Substitutions in a minibinder against an ESAT-6-like protein

The target was an ESAT-6-like protein from Lachnospiraceae.

Target sequence: MATIKVDSTAIREKAATFDSIATNIENYTEEIEREIQGMKSVWEGDAAESSVAKFENFKRAFAERKETIRNYAQFLRNAAEAYDNSERNIQNGANE

Starting binder sequence: MTLEELEEIKDDVEEYLDENLDEQKERTEWFDKAIKKAAKKNSKMKEFYEILYKRLDKLEEKILKAMKDMLKDLDEAIKEKKKKQ

Predicted starting complex, target first:
Amino acid sequence: MATIKVDSTAIREKAATFDSIATNIENYTEEIEREIQGMKSVWEGDAAESSVAKFENFKRAFAERKETIRNYAQFLRNAAEAYDNSERNIQNGANE
Amino acid sequence: MTLEELEEIKDDVEEYLDENLDEQKERTEWFDKAIKKAAKKNSKMKEFYEILYKRLDKLEEKILKAMKDMLKDLDEAIKEKKKKQ
């Protein structure tokens, strides 16, 4: 199966993919929020208010998941950088 | 990355995955009740809840796939680290 390879370019491309997914989650959540706010302006009553309150709880959960995905993308970029730095240090040691 | 660091990240992702699945179940139960109540009073609200639930379910599917992909990567990295011990 695919591994986290010594090729830092591939690791960085995977990180970009996870960031794109996080951005899609954010955009989709914002779109849904706008639809719910539009419902508030047209629909009144306890059902509309309870729906808005419940969606705020869902939104917080989705934001946490989005951040988890972004943190993992950053972890991948840090791993790629550490690999690049290690390769540079090996070359410097060989020159001495 | 140390084996300990990889296992800690994996534990965090597994915890988030479990929470995500629990939240998905809670969300489904809430919408089932809301749709049943709306069906008795207001067909426009019933339709709204159905559409909203499907959109949230699609969003959840994207999150779940991403987290499972992260776990697969982490499991493979941990396995490789253990071979060097």
């Amino acid at each position: 199966m695919a591994t986290i390879k010594v090729d830092s370019t591939a690791i960085r491309e995977k990180a970009a993919t996870f960031d794109s997914i996080a951005t899609n989650i954010e955009n989709y959540t914002e779109e849904i929020e706008r639809e719910i706010q539009g419902m508030k302006s047209v629909w009144e009553g306890d059902a509309a208010e309870s729906s808005v309150a419940k969606f705020e709880n869902f939104k917080r959960a989705f934001a946490e998941r989005k951040e988890t995905i972004r943190n993992y993308a950053q972890f991948l970029r840090n791993a790629a950088e550490a690999y690049d730095n290690s390769e540079r240090n090996i070359q410097n040691g060989a020159n001495e | 990355m140390t084996l300990e660091e990889l296992e800690e990240i994996k534990d965090d992702v597994e915890e988030y995955l479990d929470e995500n699945l629990d939240e998905q179940k809670e969300r489904t139960e809430w919408f089932d009740k809301a749709i049943k109540k709306a069906a008795k009073k207001n067909s426009k609200m019933k339709e709204f809840y159905e559409i909203l639930y499907k959109r949230l379910d699609k969003l959840e599917e994207k999150i779940l796939k991403a987290m499972k992909d992260m776990l697969k990567d982490l499991d493979e990295a941990i396995k490789e680290k253990k071979k060097k011990q």

Every structure here was computed, and every binding outcome was inferred from those models rather than measured.

The first design made the substitutions E26Q + R27M in the binder's first helix, and predicted binding was essentially unchanged. Position 26 had no stable target contact with either side chain. R27 had rested against target F58 and F62, whereas methionine kept only F58. Binder E60 picked up target F62 and a salt bridge to target R65, which may have compensated. The starting sequence remained the working design.

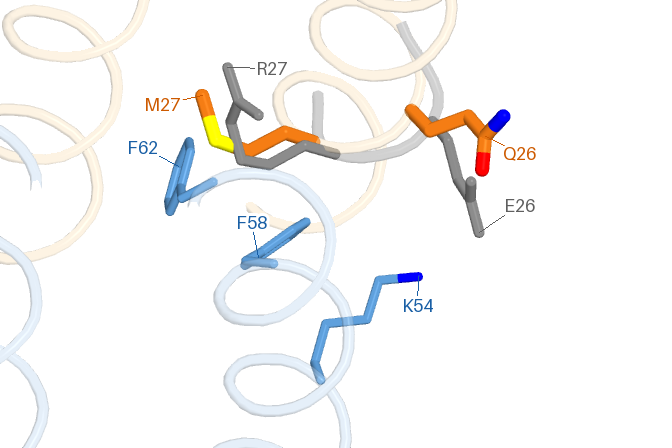
E26Q + R27M, with old side chains in gray, new ones in orange, and target K54, F58 and F62 in blue. Each close-up shows one of several predicted models, with close polar atoms joined by dashes; the description keeps to bonds found in a majority of the models.

Y49W, in the second helix, was predicted to impair binding. Tyrosine had formed a hydrogen bond with target S51, while tryptophan merely lay against it. The hydroxyl probably offered something a larger ring could not replace, and Y49 stayed.

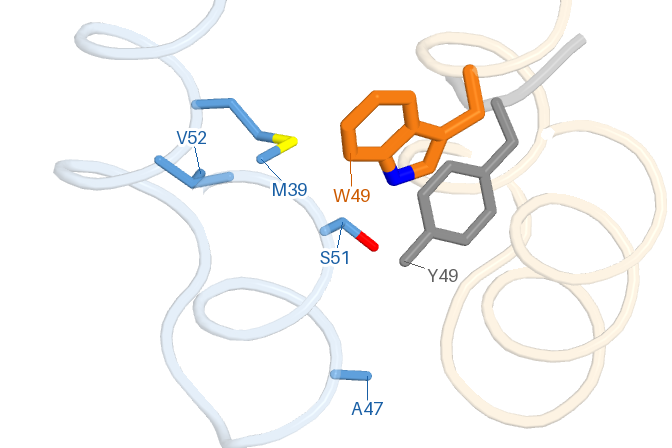
Y49W beside target M39, A47, S51 and V52.

N42L, in a binder loop, brought a large predicted loss and was discarded. The asparagine had no lasting contact with the target, yet the variant could not be placed on it reliably. Contacts did not explain this, though asparagine can support turn shapes that suit leucine poorly.

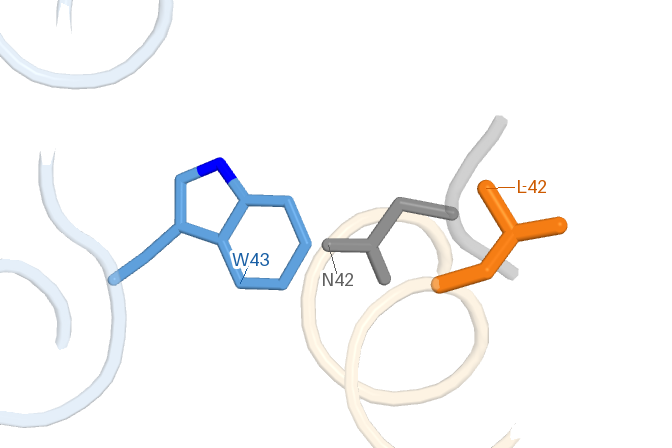
N42L shown with target W43.

I9Q, in the first helix, was predicted to improve binding. Isoleucine had touched target F75 alone, whereas glutamine reached both Y72 and F75, and binder L74 also met F75. Glutamine's longer reach and flat amide may have suited these aromatic rings, since polar side chains can provide packing too. This became the working design.

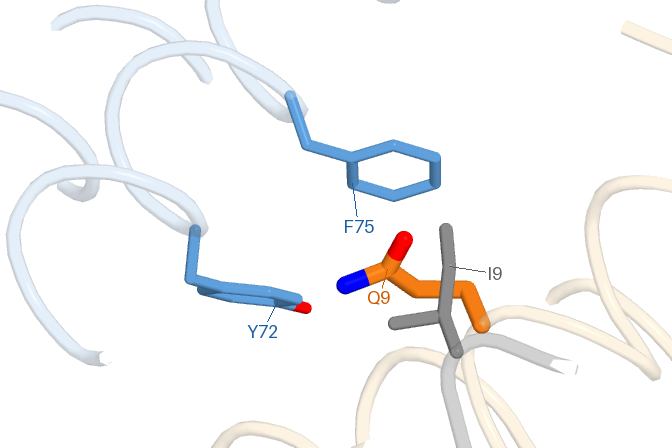
I9Q next to target Y72 and F75.

R27L + Y49E changed a residue in each helix and was predicted to impair binding severely. In the working design, R27 lay against target F58 and F62, and Y49 was hydrogen-bonded to target S51. The variant had no dependable bound arrangement, so its contacts could not be read, and neither substitution could be blamed alone. Both were dropped.

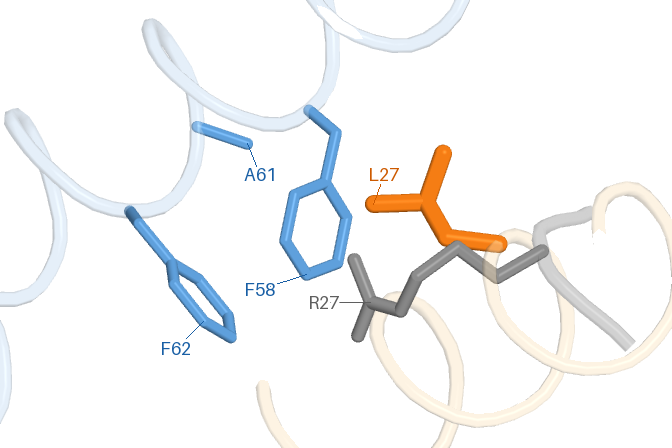
R27L with target F58, A61 and F62.

With M45V, in the second helix, predicted binding held level. Valine kept methionine's contact with target W43 and added target A47, suggesting that a long side chain was not essential here. The working design retained M45.

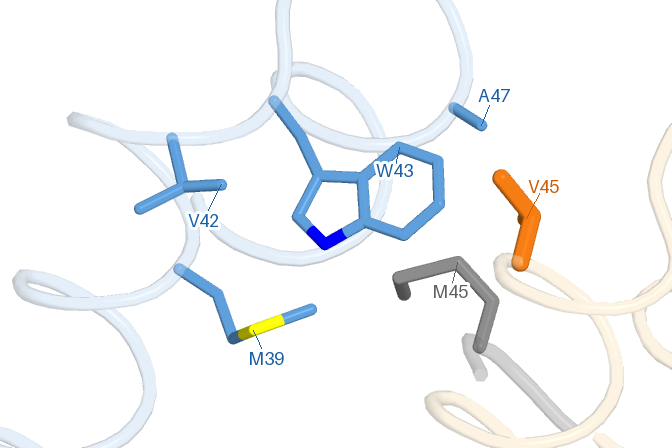
M45V among target M39, V42, W43 and A47.

M70S, farther along the same helix, produced a predicted loss. Methionine had spanned target F18, I69 and Y72, but serine reached only Y72. Other contacts shifted as well, but the simplest inference was that a small polar residue left this hydrophobic patch poorly covered. Serine was not adopted.

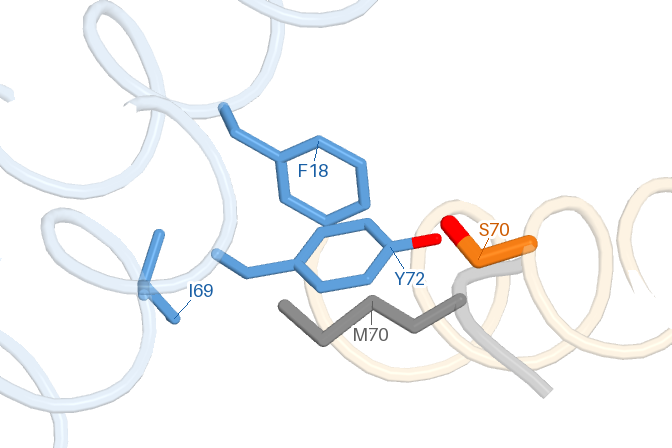
M70S facing target F18, I69 and Y72.

E23P + A66E led to a large predicted loss and was rejected. In the first helix, E23 had touched target A61 and formed a salt bridge with target R65. In the second, A66 had sat against target F18. The variant's placement was too uncertain to interpret. Proline could have disrupted the helix, or glutamate could have pushed bulk and charge against a nonpolar surface, but the pair did not separate these possibilities.

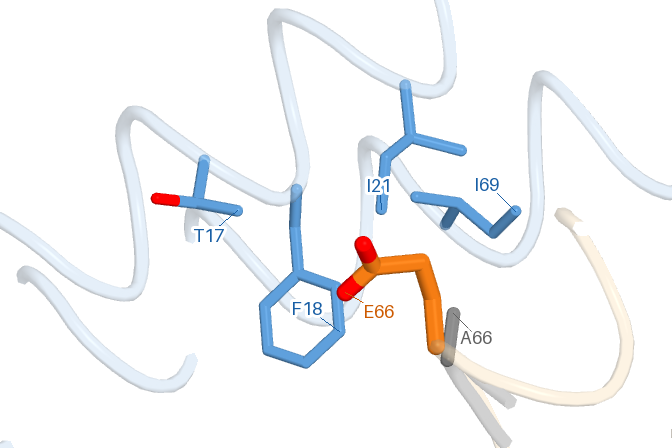
A66E, with the variant overlaid on the earlier design's pose, near target T17, F18, I21 and I69.

For W30D + Y49V, the result was a large predicted loss. W30, in the first helix, had covered target S51, K54 and F58, of which aspartate kept only K54. Valine at position 49 touched target W43 but gave up the hydrogen bond to target S51. Removing both aromatic side chains probably stripped too much from this region, and neither substitution was kept.

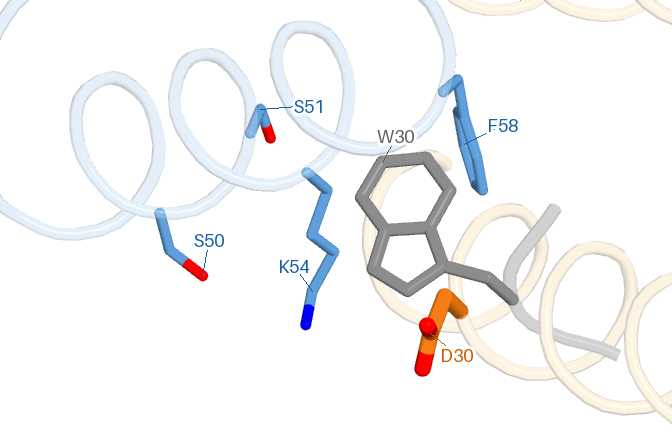
W30D alongside target S50, S51, K54 and F58.

Q9N + L74N was predicted to impair binding. Position 9 still met target Y72 and F75, but position 74, in the second helix, now only grazed those rings where leucine had packed against them. This pointed toward the loss of leucine's hydrophobic surface, although the shorter side chain at position 9 might also have mattered. Q9 and L74 stayed.

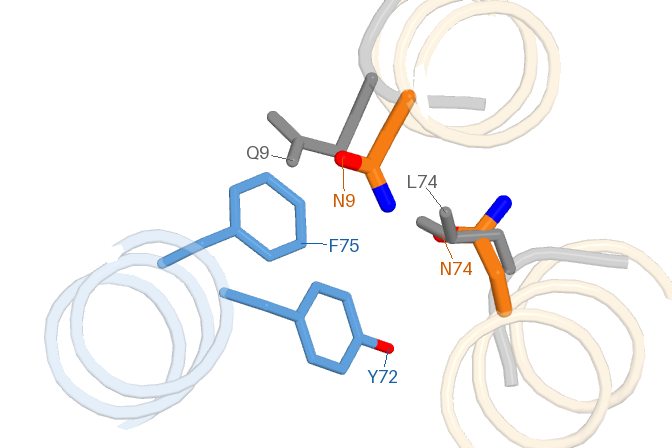
Q9N + L74N around target Y72 and F75.

E19K + L74F also gave a predicted loss. In the first helix, E19 had only brushed target R65, and lysine made a salt bridge with target E64. Phenylalanine at position 74, however, lost target Y72 and scarcely reached F75, while binder Q9 lost Y72 too. The new charge pair apparently did not make up for poorer packing, and the design was set aside.

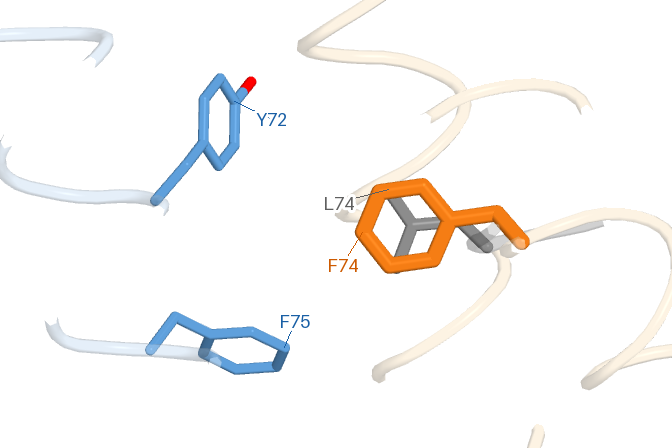
L74F with target Y72 and F75.

L52Q + M70Y, both in the second helix, yielded a predicted gain. Position 52 switched from target I32 to F55. Tyrosine at position 70 kept target F18 and Y72 and exchanged I69 for L76, while binder V13 gained contact with target Y72. A broad ring plausibly suited the patch that serine had left uncovered, but the credit could not be divided between the substitutions. Both joined I9Q in the working design.

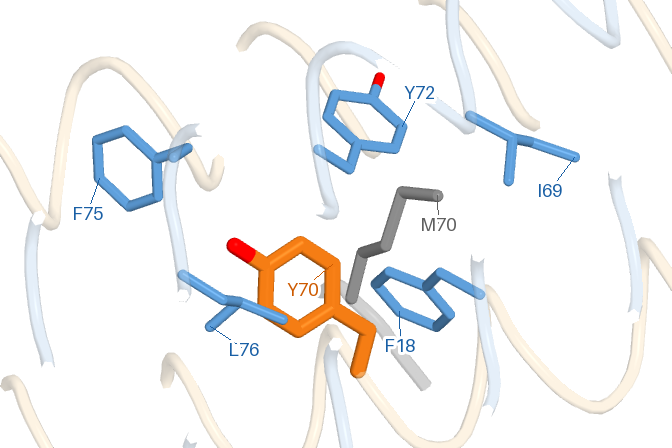
M70Y amid target F18, I69, Y72, F75 and L76.

Y16F + I51R was predicted to improve binding. In the first helix, phenylalanine gave up tyrosine's hydrogen bond to the backbone of target R65 but still lay against target R65, T68, I69 and Y72. In the second, I51 had lacked a stable target contact, whereas arginine formed a salt bridge with target E35. Binder Q52 gained a hydrogen bond to E35 as well. Better pairing with this acidic residue was a plausible cause, though neither substitution was tested alone. Both were carried forward.

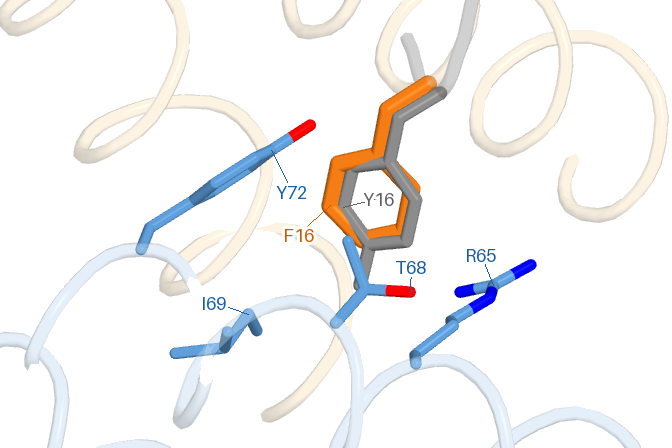
Y16F against target R65, T68, I69 and Y72.

D12H, in the first helix, made no appreciable difference to predicted binding. Both residues used their backbone to hydrogen-bond with target Y72, which may explain why the side chain could be exchanged. The working design kept D12.

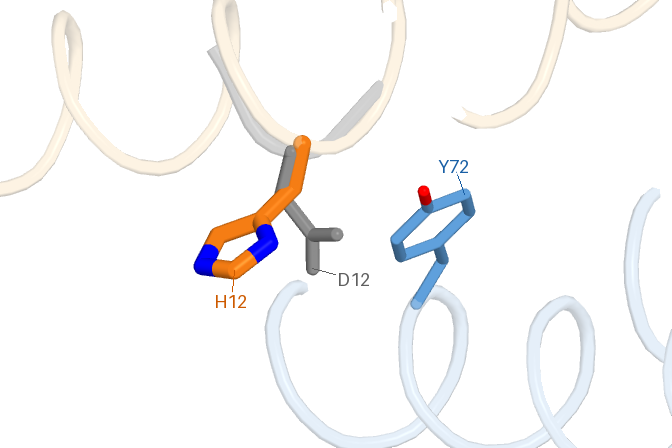
D12H beside target Y72.

E23D + D69S was predicted to be about neutral. The shorter aspartate preserved both the packing and the salt bridge with target R65. In the second helix, serine formed a hydrogen bond with target K14, which D69 had only skimmed, while binder I63 lost target I25. The new bond came with no net benefit, and the pair was not retained.

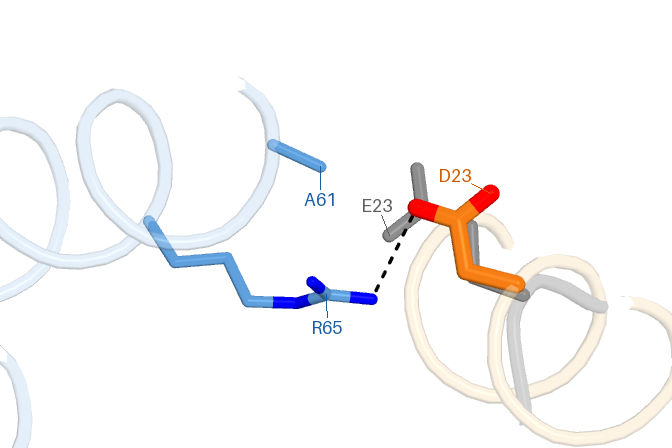
E23D near target A61 and R65.

A predicted loss followed Y49W + R55E, both in the second helix. Tryptophan met target I32, I36 and W43, abandoning tyrosine's hydrogen bond to target S51 and its contact with F55. R55 had formed salt bridges with target E31 and E35, whereas glutamate only leaned on target Y28. Reversing the charge beside an acidic patch was probably unfavorable, but Y49W had already impaired predicted binding alone, so the share due to R55E was unclear. Neither was kept.

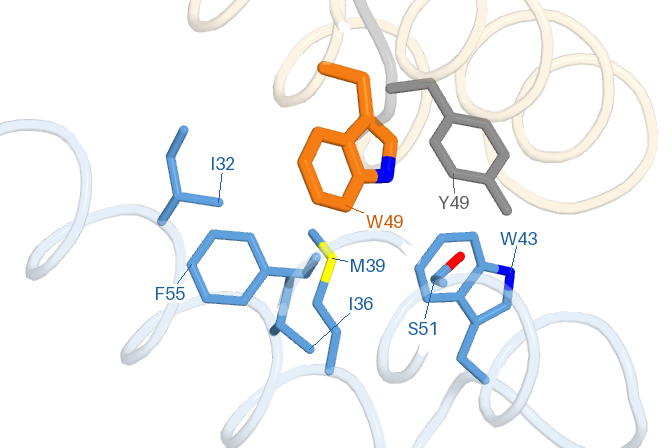
Y49W with target I32, I36, M39, W43, S51 and F55.

M45E + D69S left predicted binding much as it was. Like methionine, glutamate lay against target M39 and W43, presumably through the nonpolar part of its side chain. Serine again replaced a marginal contact with target K14 by a hydrogen bond. Both positions appeared tolerant, and the working design did not change.

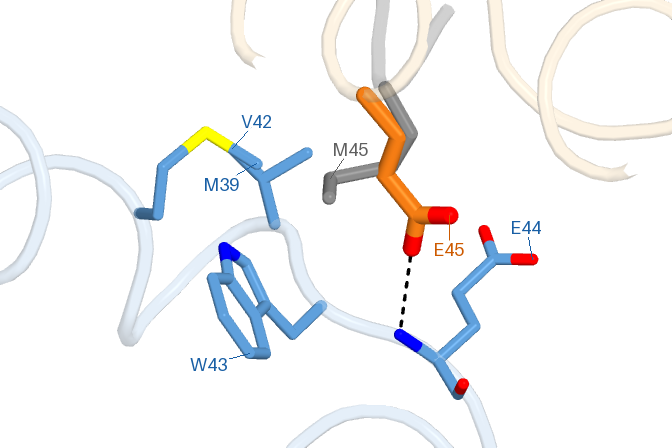
M45E next to target M39, V42, W43 and E44.

W30D on its own was predicted to impair binding. Tryptophan's packing against target S51, K54 and F58 dwindled to a faint contact with K54, so an opposite charge near that lysine seemed no replacement for a broad ring. The predicted loss was milder than with W30D + Y49V, hinting that Y49V had added to it, although the working designs differed. W30 stayed.

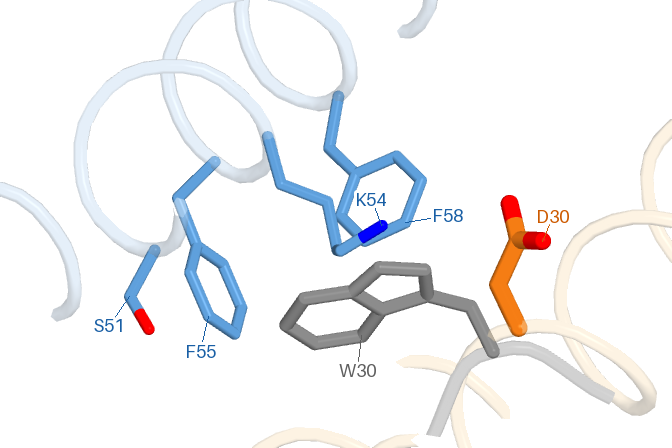
W30D facing target S51, K54, F55 and F58.

Q52E + L56A, in the second helix, gave neither a clear predicted gain nor a loss. Glutamate kept target F55 but replaced the hydrogen bond to target E35 with a close approach of like charges, and binder R51 lost its salt bridge there. Alanine touched target Y28 in place of leucine's I32, F58 and F62. New contacts elsewhere, including a salt bridge from binder E26 to target K54, may have compensated, but the local changes did not explain the outcome. The pair was not adopted.

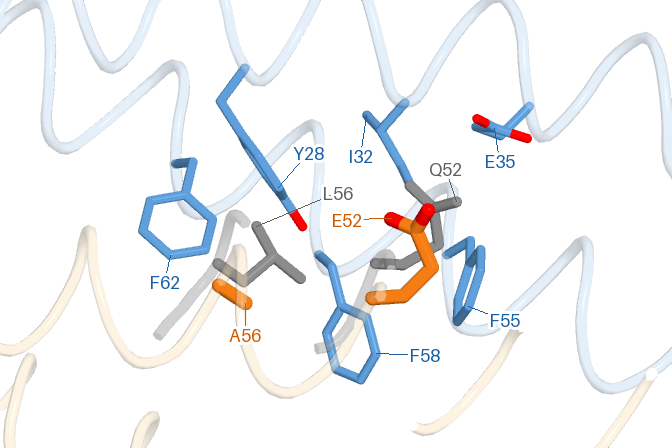
Q52E + L56A among target Y28, I32, E35, F55, F58 and F62.

The best design overall carried I9Q + Y16F + I51R + L52Q + M70Y. It showed a large predicted gain over the starting binder, and its interface was modelled with confidence.

Final binder sequence: MTLEELEEQKDDVEEFLDENLDEQKERTEWFDKAIKKAAKKNSKMKEFYERQYKRLDKLEEKILKAMKDYLKDLDEAIKEKKKKQ

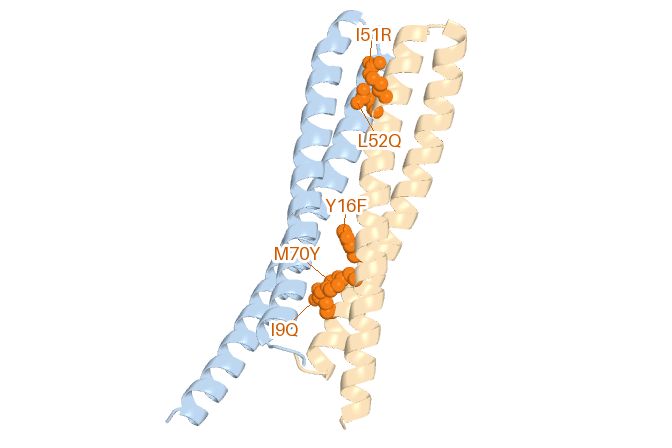
The whole final complex, with the target in pale blue, the binder in pale orange, and side chains that differ from the start as orange spheres.

Taken together, the predictions favored a binder that covered the target's aromatic and hydrophobic surface with substantial side chains. Around target F18, Y72, F75 and L76, that meant glutamine at binder position 9, aromatic rings at 16 and 70, and leucine at 74. Around target S51, F55 and F58, it meant tryptophan at 30 and a hydrogen-bonding tyrosine at 49. Binder L59 and I63 packed between these regions, though they were never varied. The favored design also matched charges, with arginines at 51 and 55 facing the acidic patch of target E31 and E35, glutamine at 52 bonding to E35, and an acidic residue at 23 facing target R65. Binder positions 12, 45 and 69 tolerated the alternatives tried.

The predictions argued against small polar residues at binder positions 30 and 70, tryptophan at 49, and leucine in place of loop residue N42. On the less certain evidence of paired substitutions, they also disfavored other replacements of Y49, asparagine or phenylalanine at 74, proline at 23, and glutamate at 55 or 66.